How do you hold on to a surface that is greasy in one place and charged in the next? The target here is bL21, a protein of the large subunit of the bacterial ribosome, and the chosen site runs across several of its β-strands and the loops beside them. Tyrosines, isoleucine, phenylalanine and valine offer oily patches, but lysines, an arginine and aspartates sit among them. A binder has to bury the first group without leaving the second poorly matched. The binder is a 90-residue minibinder that meets this surface with two helices and the loop leading into the first. All structures and outcomes below are computed predictions, and none has been tested in the laboratory.

Target sequence: MYAIVDVGGKQYKVEEEQIIYVEKVKSVEAGDEITLDKVLFLKTDENSKVGTPYVDGAKVVAEVVEHGKDRKVQIVKFEGRKNYRRKKGHRQPYTALKVKEIQG

Starting binder sequence: GEEEEEPLFEQNYEINLEVLEDLEEIADIILEAVESGDLSKKEKQKYVQAFSTMLLRAARNVKLDESTKPLIEKLQRNLQELESVVEADD

A model of the two together, with the target as the first chain:
């Protein structure tokens, strides 16, 4: 049993008891429970449901494990006006979610 | 999880590759639903849009190589078939 969910405009394949890393979810803290209700596809042992765009009545319950930052994102910038390229390091904020239950 | 200094980057590639593989099954489910005749054209268009969005998203996040290119090309043909079936319905 798994689902494909839309979180912040990105899609994630999730299974129960799995930890997934998404772009930082503001307004929540470690230990909080959140509900992901933008389920794009739901596959169970009995059936499969495709959302249009979301599967009605489907949701994913997850616990916030932590917030953190991932590795640097490099922006490459060229010297010169036509081909402008430069390097700059930046860490991407993330939220780790433990998938507790997939409902649908 | 200990040395997962790049968990978001590694997860993103693997997840989208798996979504591409799942899209083969999703295309079959949509085609069966569209061909059954139980859906309006508007409902059929929503399925096609959902498939297109998931495909575009996944394809942007994987490398095009000998293993992924044939899969993506197959899925693009599946999308074209679905679009054609829906347009012919009305």
């Amino acid at each position: 049993m798994y689902a494909i969910v839309d979180v912040g405009g990105k899609q994630y394949k999730v299974e129960e008891e799995q930890i997934i890393y998404v772009e930082k979810v503001k307004s929540v803290e470690a230990g909080d429970e959140i509900t992901l209700d933008k389920v794009l596809f739901l596959k169970t042992d009995e059936n499969s449901k495709v959302g249009t765009p979301y599967v009605d009545g489907a949701k994913v319950v997850a616990e916030v494990v932590e917030h953190g930052k991932d590795r640097k994102v490099q922006i490459v910038k060229f010297e010169g006006r036509k081909n402008y390229r430069r390097k700059k390091g930046h860490r991407q904020p993330y939220t780790a979610l433990k998938v507790k239950e997939i409902q649908g | 999880g200990e040395e997962e200094e790049e968990p978001l980057f590694e997860q993103n590639y693997e997840i989208n590759l798996e979504v591409l593989e799942d899209l083969e099954e999703i295309a079959d489910i949509i085609l069966e639903a569209v061909e059954s005749g139980d859906l309006s054209k508007k409902e059929k268009q929503k399925y096609v849009q959902a498939f297109s969005t998931m495909l575009l998203r996944a394809a942007r996040n994987v490398k095009l190589d000998e293993s992924t290119k044939p899969l993506i090309e197959k899925l693009q043909r599946n999308l074209q078939e679905l679009e054609s079936v829906v347009e012919a319905d009305d």

At the start, binder I26, I29 and I30 on helix 1 cover target F41 and V50, while D22 and E25 pair with target K13 and K43. On helix 2, M54 lies against target I4 and L40.

The first design combines E3Y and E6A, written from here on as E3→Y and E6→A, both in the loop before helix 1. E3 has no steady contact, and E6 rests on target R71. Predicted binding is stronger, and this design becomes the parent sequence. Y3 only grazes target K72, while A6 lightly touches D70, R71 and V73. Removing a negative charge close to D70 may help, though the contacts are too slight to settle it.

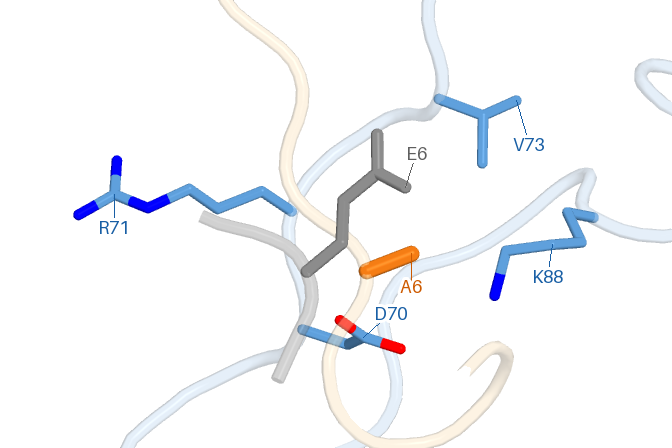
Close-up of E6→A, with the old side chain in gray, the new one in orange and target residues D70, R71, V73 and K88 in blue. The close-ups each come from a single predicted structure, whose polar contacts are dashed; the text follows the consensus of the predictions, so the two can differ.

The next design pairs L8→Y on helix 1 with R57→I on helix 2. L8 packs against target Y21, V22, D70 and Y94. R57 forms a salt bridge with D6 and hydrogen-bonds to the backbone of G9. The design ranks about level with the parent sequence, which stays in place. Y8 reaches more of the target, adding Y12, E23 and Q92, but I57 keeps only the packing on Q11. Wider aromatic contact may be offsetting the lost charge pairing.

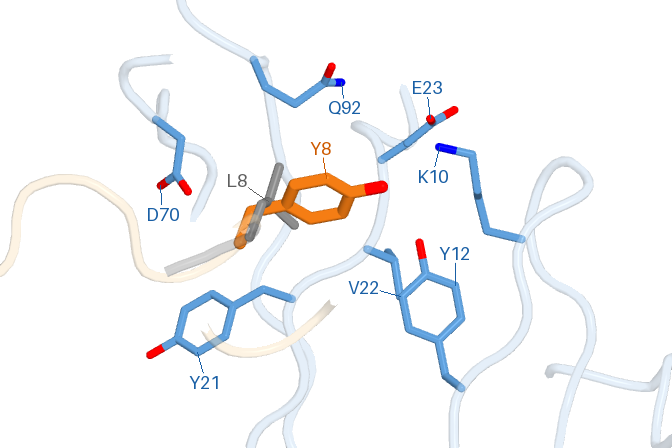
Close-up of L8→Y beside target residues K10, Y12, Y21, V22, E23, D70 and Q92.

P7→F and F9→A come together at the start of helix 1. P7 lightly touches target Y21 and D70, and F9 lies against K88. This design is predicted to bind better than its parent and replaces it. F7 now packs on Y21, while A9 touches nothing steadily. A likely reason is that a large aromatic ring suits the tyrosine surface better than a small proline does.

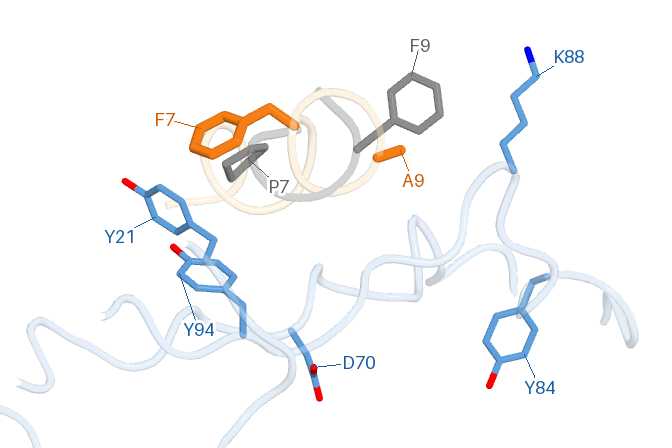
Close-up of P7→F and F9→A with target residues Y21, D70, Y84, K88 and Y94.

Another design joins E18→N on helix 1 to M54→I on helix 2. E18 sits loosely near target K13. M54 packs on I4 and L40, and its backbone hydrogen-bonds to Q11. Predicted binding is much weaker, so the parent sequence is kept. The model finds no reliable placement for this variant, so there are no new contacts to explain the drop or to divide it between the two replacements.

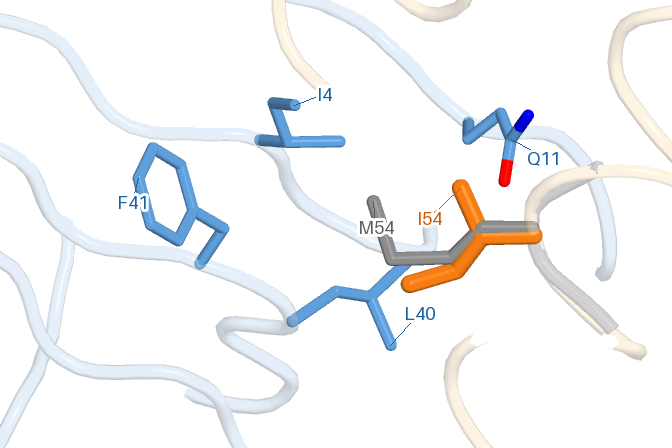
Close-up of M54→I, the variant laid onto the earlier design's pose, with target residues I4, Q11, L40 and F41.

E5→N and E18→Q each swap an acid for a neutral side chain. E5 packs on target D70, and E18 brushes K13. The design is expected to bind about as well as the parent sequence, which remains. N5 lightly touches D70 and R71, Q18 still brushes K13, and binder Y3 gains packing on I75. Neither acid had a firm charge pairing to lose, which may be why so little changes.

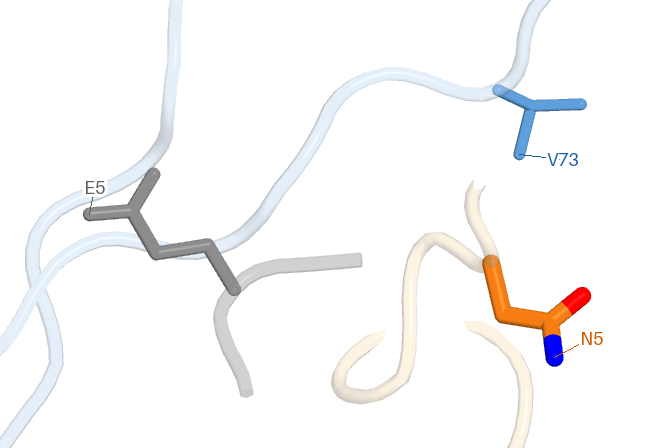
Close-up of E5→N, the old binder laid onto the new pose, with target residue V73.

I29→H on helix 1 is tried with R57→N on helix 2. I29 covers target F41 and V50, while R57 pairs with D6 and packs on Q11. The combination is expected to reduce affinity sharply, and the parent sequence stands. H29 touches S48 instead of the oily pair, N57 keeps Q11 but not D6, and binder I26 loses V50. Putting a polar ring where an oily side chain had been is a plausible cause, but the lost salt bridge could contribute.

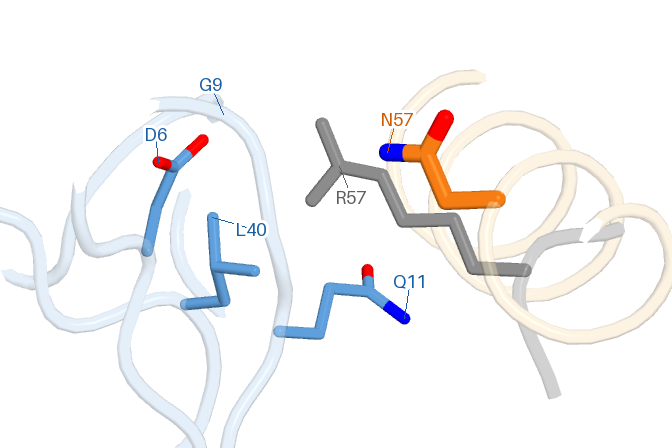
Close-up of R57→N with target residues D6, G9, Q11 and L40.

In the following design, E18→V accompanies I29→S. E18 brushes target K13, and I29 again packs on F41 and V50. It ranks far worse than the parent sequence, which is retained. No dependable pose emerges, so the new contacts cannot be read. Serine is small and polar, and probably cannot replace the oily cover of isoleucine, though the replacement at position 18 may matter too.

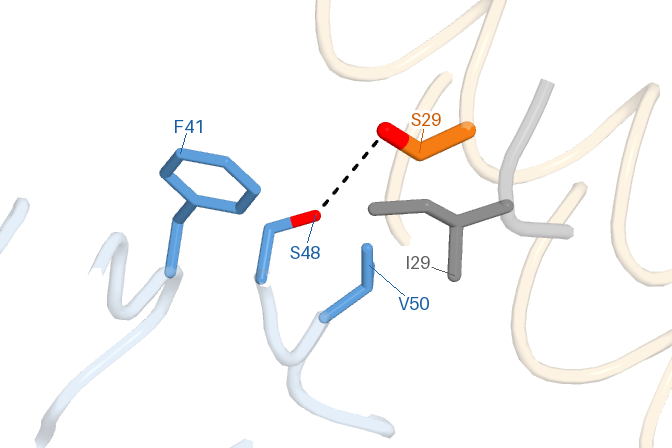
Close-up of I29→S with target residues F41, S48 and V50.

I15→Q and K46→Y change one residue on each helix. I15 packs on target Y12, and K46 on T52. The result is a weaker predicted binder, and the parent sequence stays. Q15 gains a hydrogen bond to the backbone of K13, and Y46 still packs on T52. Elsewhere, binder Q11 loses its bond to the backbone of Y21, D22 loses its bond to Y2, and I26 loses V50. One new polar contact seems not to repay those losses.

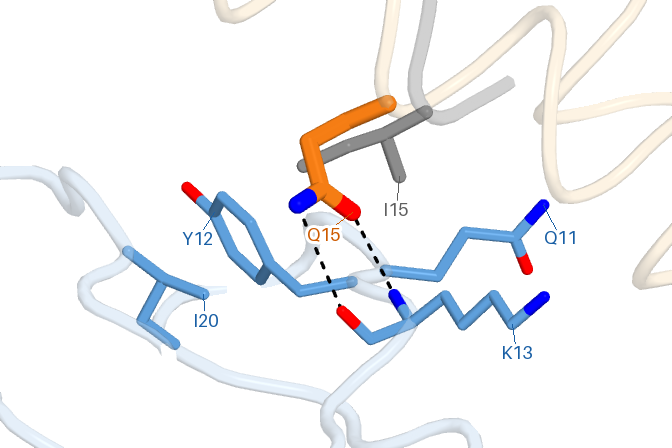
Close-up of I15→Q with target residues Q11, Y12, K13 and I20.

N16→Y and E18→L sit two residues apart on helix 1. N16 hydrogen-bonds to target Q11, and E18 lightly touches K13. Affinity is predicted to fall a long way, leaving the parent sequence unchanged. Y16 packs on K10 and Q11, but L18 finds no steady partner. Binder F7 loses its packing on Y21, and binder Q11 loses its bond to that residue's backbone. The bulk of tyrosine may disturb the neighboring fit.

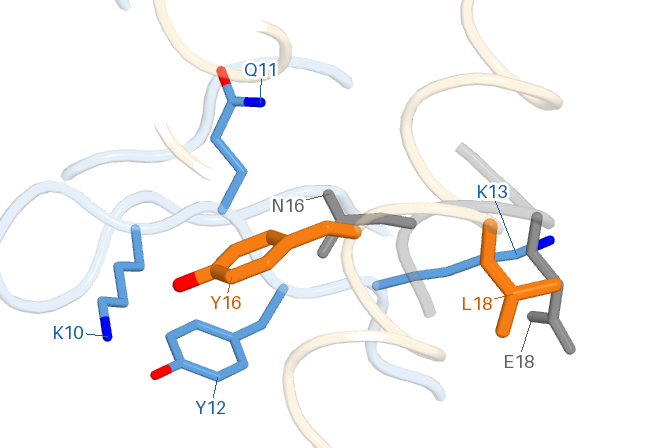
Close-up of N16→Y and E18→L with target residues K10, Q11, Y12 and K13.

N16→S is next paired with E25→Y. N16 again bonds to target Q11, and E25 forms a salt bridge with K43. This design ranks worse than the parent sequence, which is kept. S16 makes no steady contact. Y25 packs on F41, K43 and S48 and hydrogen-bonds to S48, but the salt bridge is gone. Losing two polar pairings may outweigh the added aromatic contact.

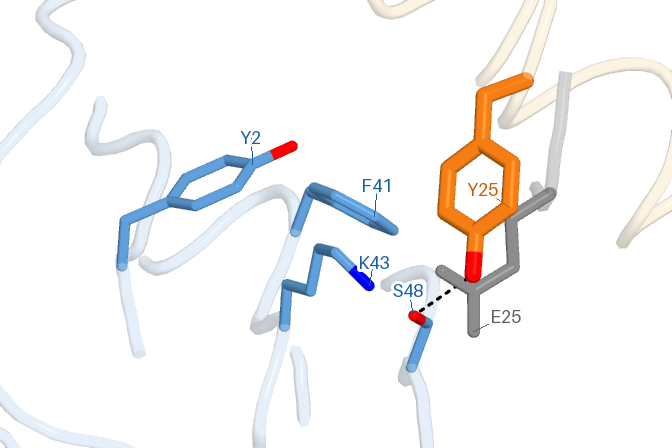
Close-up of E25→Y with target residues Y2, F41, K43 and S48.

E4→L and A6→M both enlarge the oily character of the leading loop. E4 has no steady target contact, and A6 just touches R71. The pair is expected to make a weaker binder, so the parent sequence stays. L4 packs on Y94, yet M6 finds nothing steady, and binder L8 and D22 lose packing on Q92 and K13. The gain on Y94 appears too small to cover what shifts elsewhere.

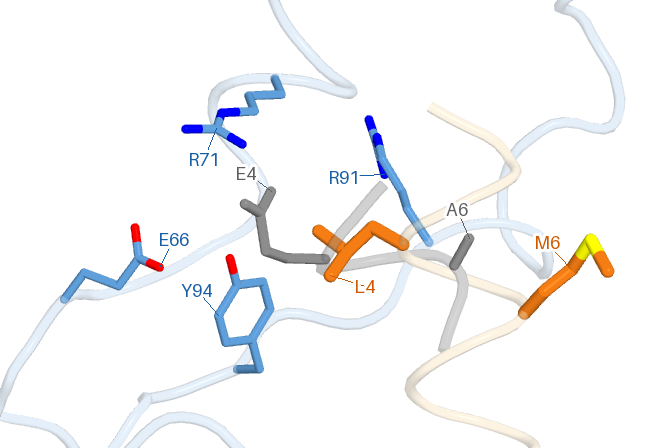
Close-up of E4→L and A6→M with target residues E66, R71, R91 and Y94.

I26→Y on helix 1 and A58→W on helix 2 both introduce large aromatic rings. I26 packs on target F41 and V50, while A58 brushes Q11. Predicted binding drops steeply, and the parent sequence remains. The model settles on no clear pose. Both side chains are much bulkier than the ones they replace, so crowding is a reasonable suspicion, but the contacts cannot confirm it.

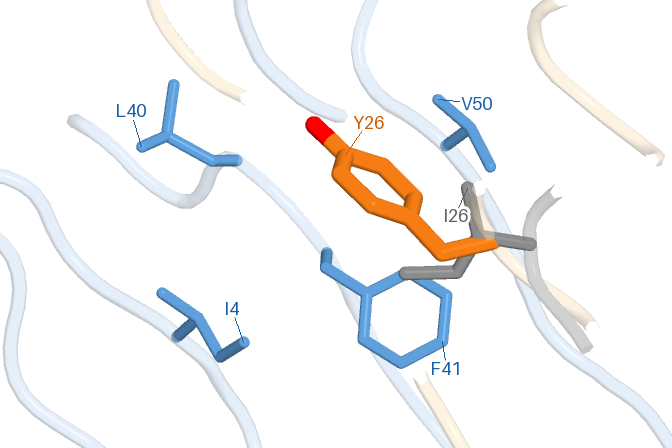
Close-up of I26→Y with target residues I4, L40, F41 and V50.

A50→V and R57→A are both on helix 2. A50 sits near target G51, and R57 pairs with D6 while packing on Q11. The design is predicted to bind worse, and the parent sequence holds its place. V50 on the binder reaches P53, and E25 gains packing on K43, but A57 keeps only Q11. The missing charge pairing with D6 is one likely cost.

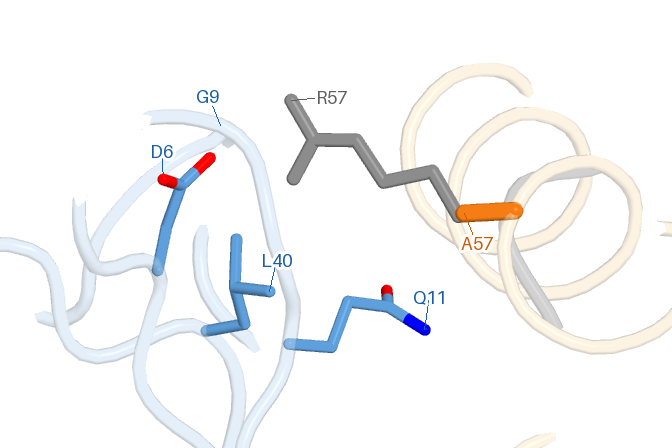
Close-up of R57→A with target residues D6, G9, Q11 and L40.

E4→P in the loop is combined with V19→I on helix 1. E4 has no steady contact, and V19 packs on target I4. The pair is expected to enhance affinity, and this design becomes the parent sequence. P4 lightly touches R71, I19 packs on both I4 and Q11, and E18 now forms a salt bridge with K13. Isoleucine's slightly larger oily side chain probably fills the site better, though proline may share the credit.

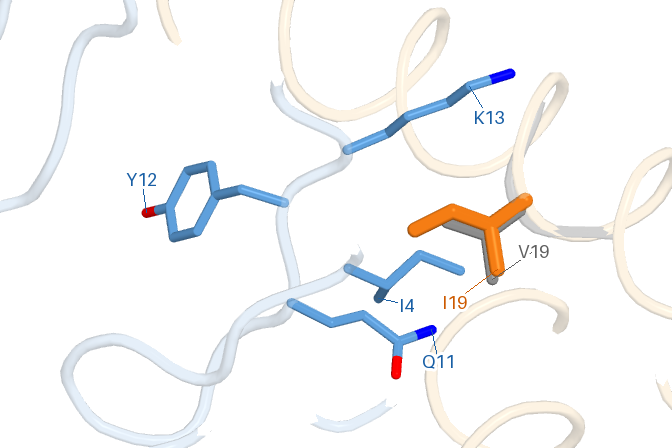
Close-up of V19→I with target residues I4, Q11, Y12 and K13.

L8→R and D22→Y alter two contacts on helix 1. L8 packs on target Y21, D70, Q92 and Y94. D22 hydrogen-bonds to Y2 and forms a salt bridge with K13. This is expected to be a much weaker binder, so the parent sequence is unchanged. R8 pairs with D70 but comes close to K10, which is also positive. Y22 still packs on Y2 and K13 without either polar bond. Poorer charge matching at both positions fits the result.

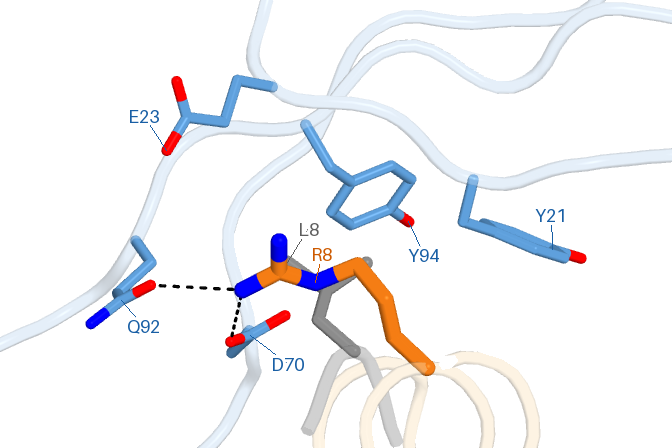
Close-up of L8→R with target residues Y21, E23, D70, Q92 and Y94.

D22→W is tested alongside K46→Q. D22 holds the same bonds to target Y2 and K13, and K46 packs on T52. The design ranks far below the parent sequence, which stays. W22 spreads over Y2, I4 and K13, and Q46 hardly meets T52. Extra aromatic surface apparently does not make up for the lost negative charge beside K13.

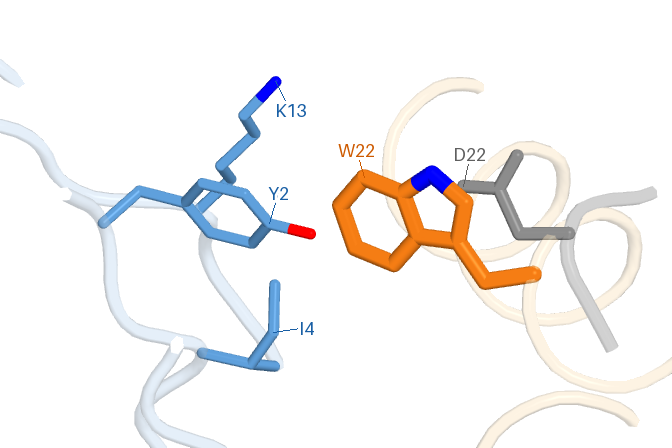
Close-up of D22→W, the old binder laid onto the new pose, with target residues Y2, I4 and K13.

E25→D and A58→G are both reductions in size. E25 forms a salt bridge with target K43, and A58 brushes Q11. Predicted binding is essentially unchanged, and the parent sequence is kept. D25 makes no steady contact, perhaps because its side chain is shorter, while G58 still brushes Q11. Binder I19 gains packing on Y12, as L8 loses Q92 and I26 loses V50.

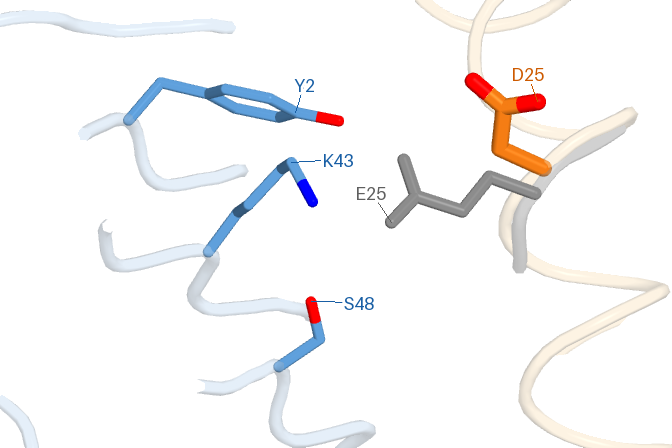
Close-up of E25→D with target residues Y2, K43 and S48.

I26→T and M54→R place more polar side chains on the two helices. I26 packs on target F41 and V50. M54 packs on L40, and its backbone bonds to Q11. Predicted affinity is far lower, and the parent sequence stands. No trustworthy pose is found. Both replacements give up oily character next to oily target residues, which is a likely problem, but their effects cannot be separated.

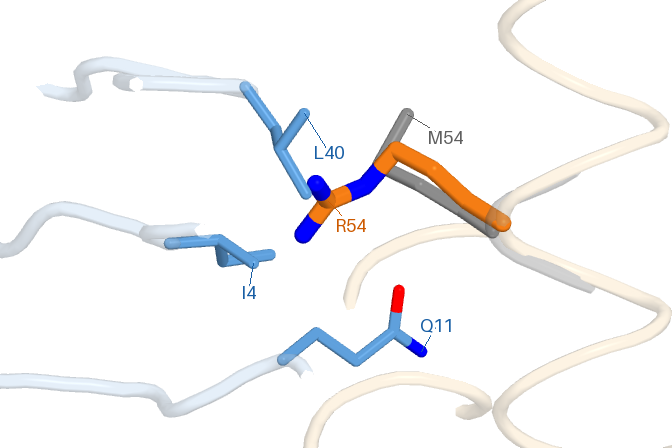
Close-up of M54→R, the variant laid onto the earlier design's pose, with target residues I4, Q11 and L40.

The best design overall is therefore the one that added E4→P and V19→I to E3→Y, E6→A, P7→F and F9→A. It is predicted to bind far better than the starting binder.

Final binder sequence: GEYPEAFLAEQNYEINLEILEDLEEIADIILEAVESGDLSKKEKQKYVQAFSTMLLRAARNVKLDESTKPLIEKLQRNLQELESVVEADD

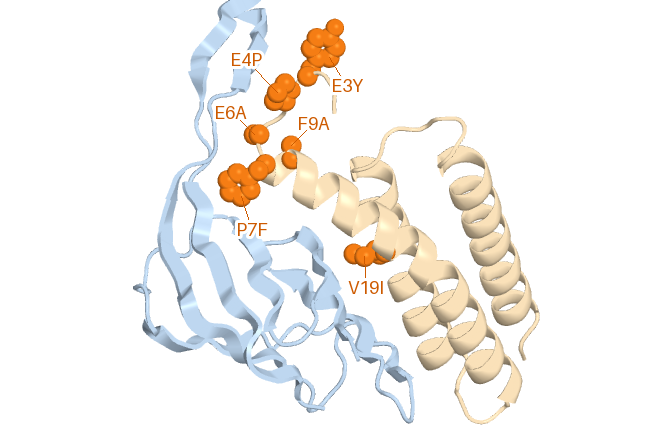
The whole final complex, with the target in pale blue, the binder in pale orange and the side chains that differ from the start as orange spheres.

What does this target want from a binder? The predictions favor an oily core on helix 1, with I26 and I29 against target F41 and V50. Polar replacements at either position, and tyrosine at 26, all appear in much weaker designs. M54 on helix 2 seems to belong to the same core, since neither isoleucine nor arginine is tolerated in the pairs tried. Isoleucine at 19 and phenylalanine at 7 appear in the improved designs, against I4 and Y21.

Around that core, charge should match. D22 looks especially valuable beside K13 and Y2, and both aromatic replacements there come with large predicted losses. R57 pairs well with D6, but the even result with isoleucine, alongside L8→Y, shows that the pairing may not be essential. E25 suits K43, yet aspartate is tolerated without that contact. Position 18 accepts glutamine, whereas its oily replacements appear only in much weaker designs. N16, which bonds to Q11, is best left alone on present evidence.

The things to avoid are polar side chains over F41 and V50, a positive charge at position 8 near K10, and aromatic bulk bought at the price of a good charge pair. Because every design changed two residues at once, these remain predicted preferences, not isolated effects.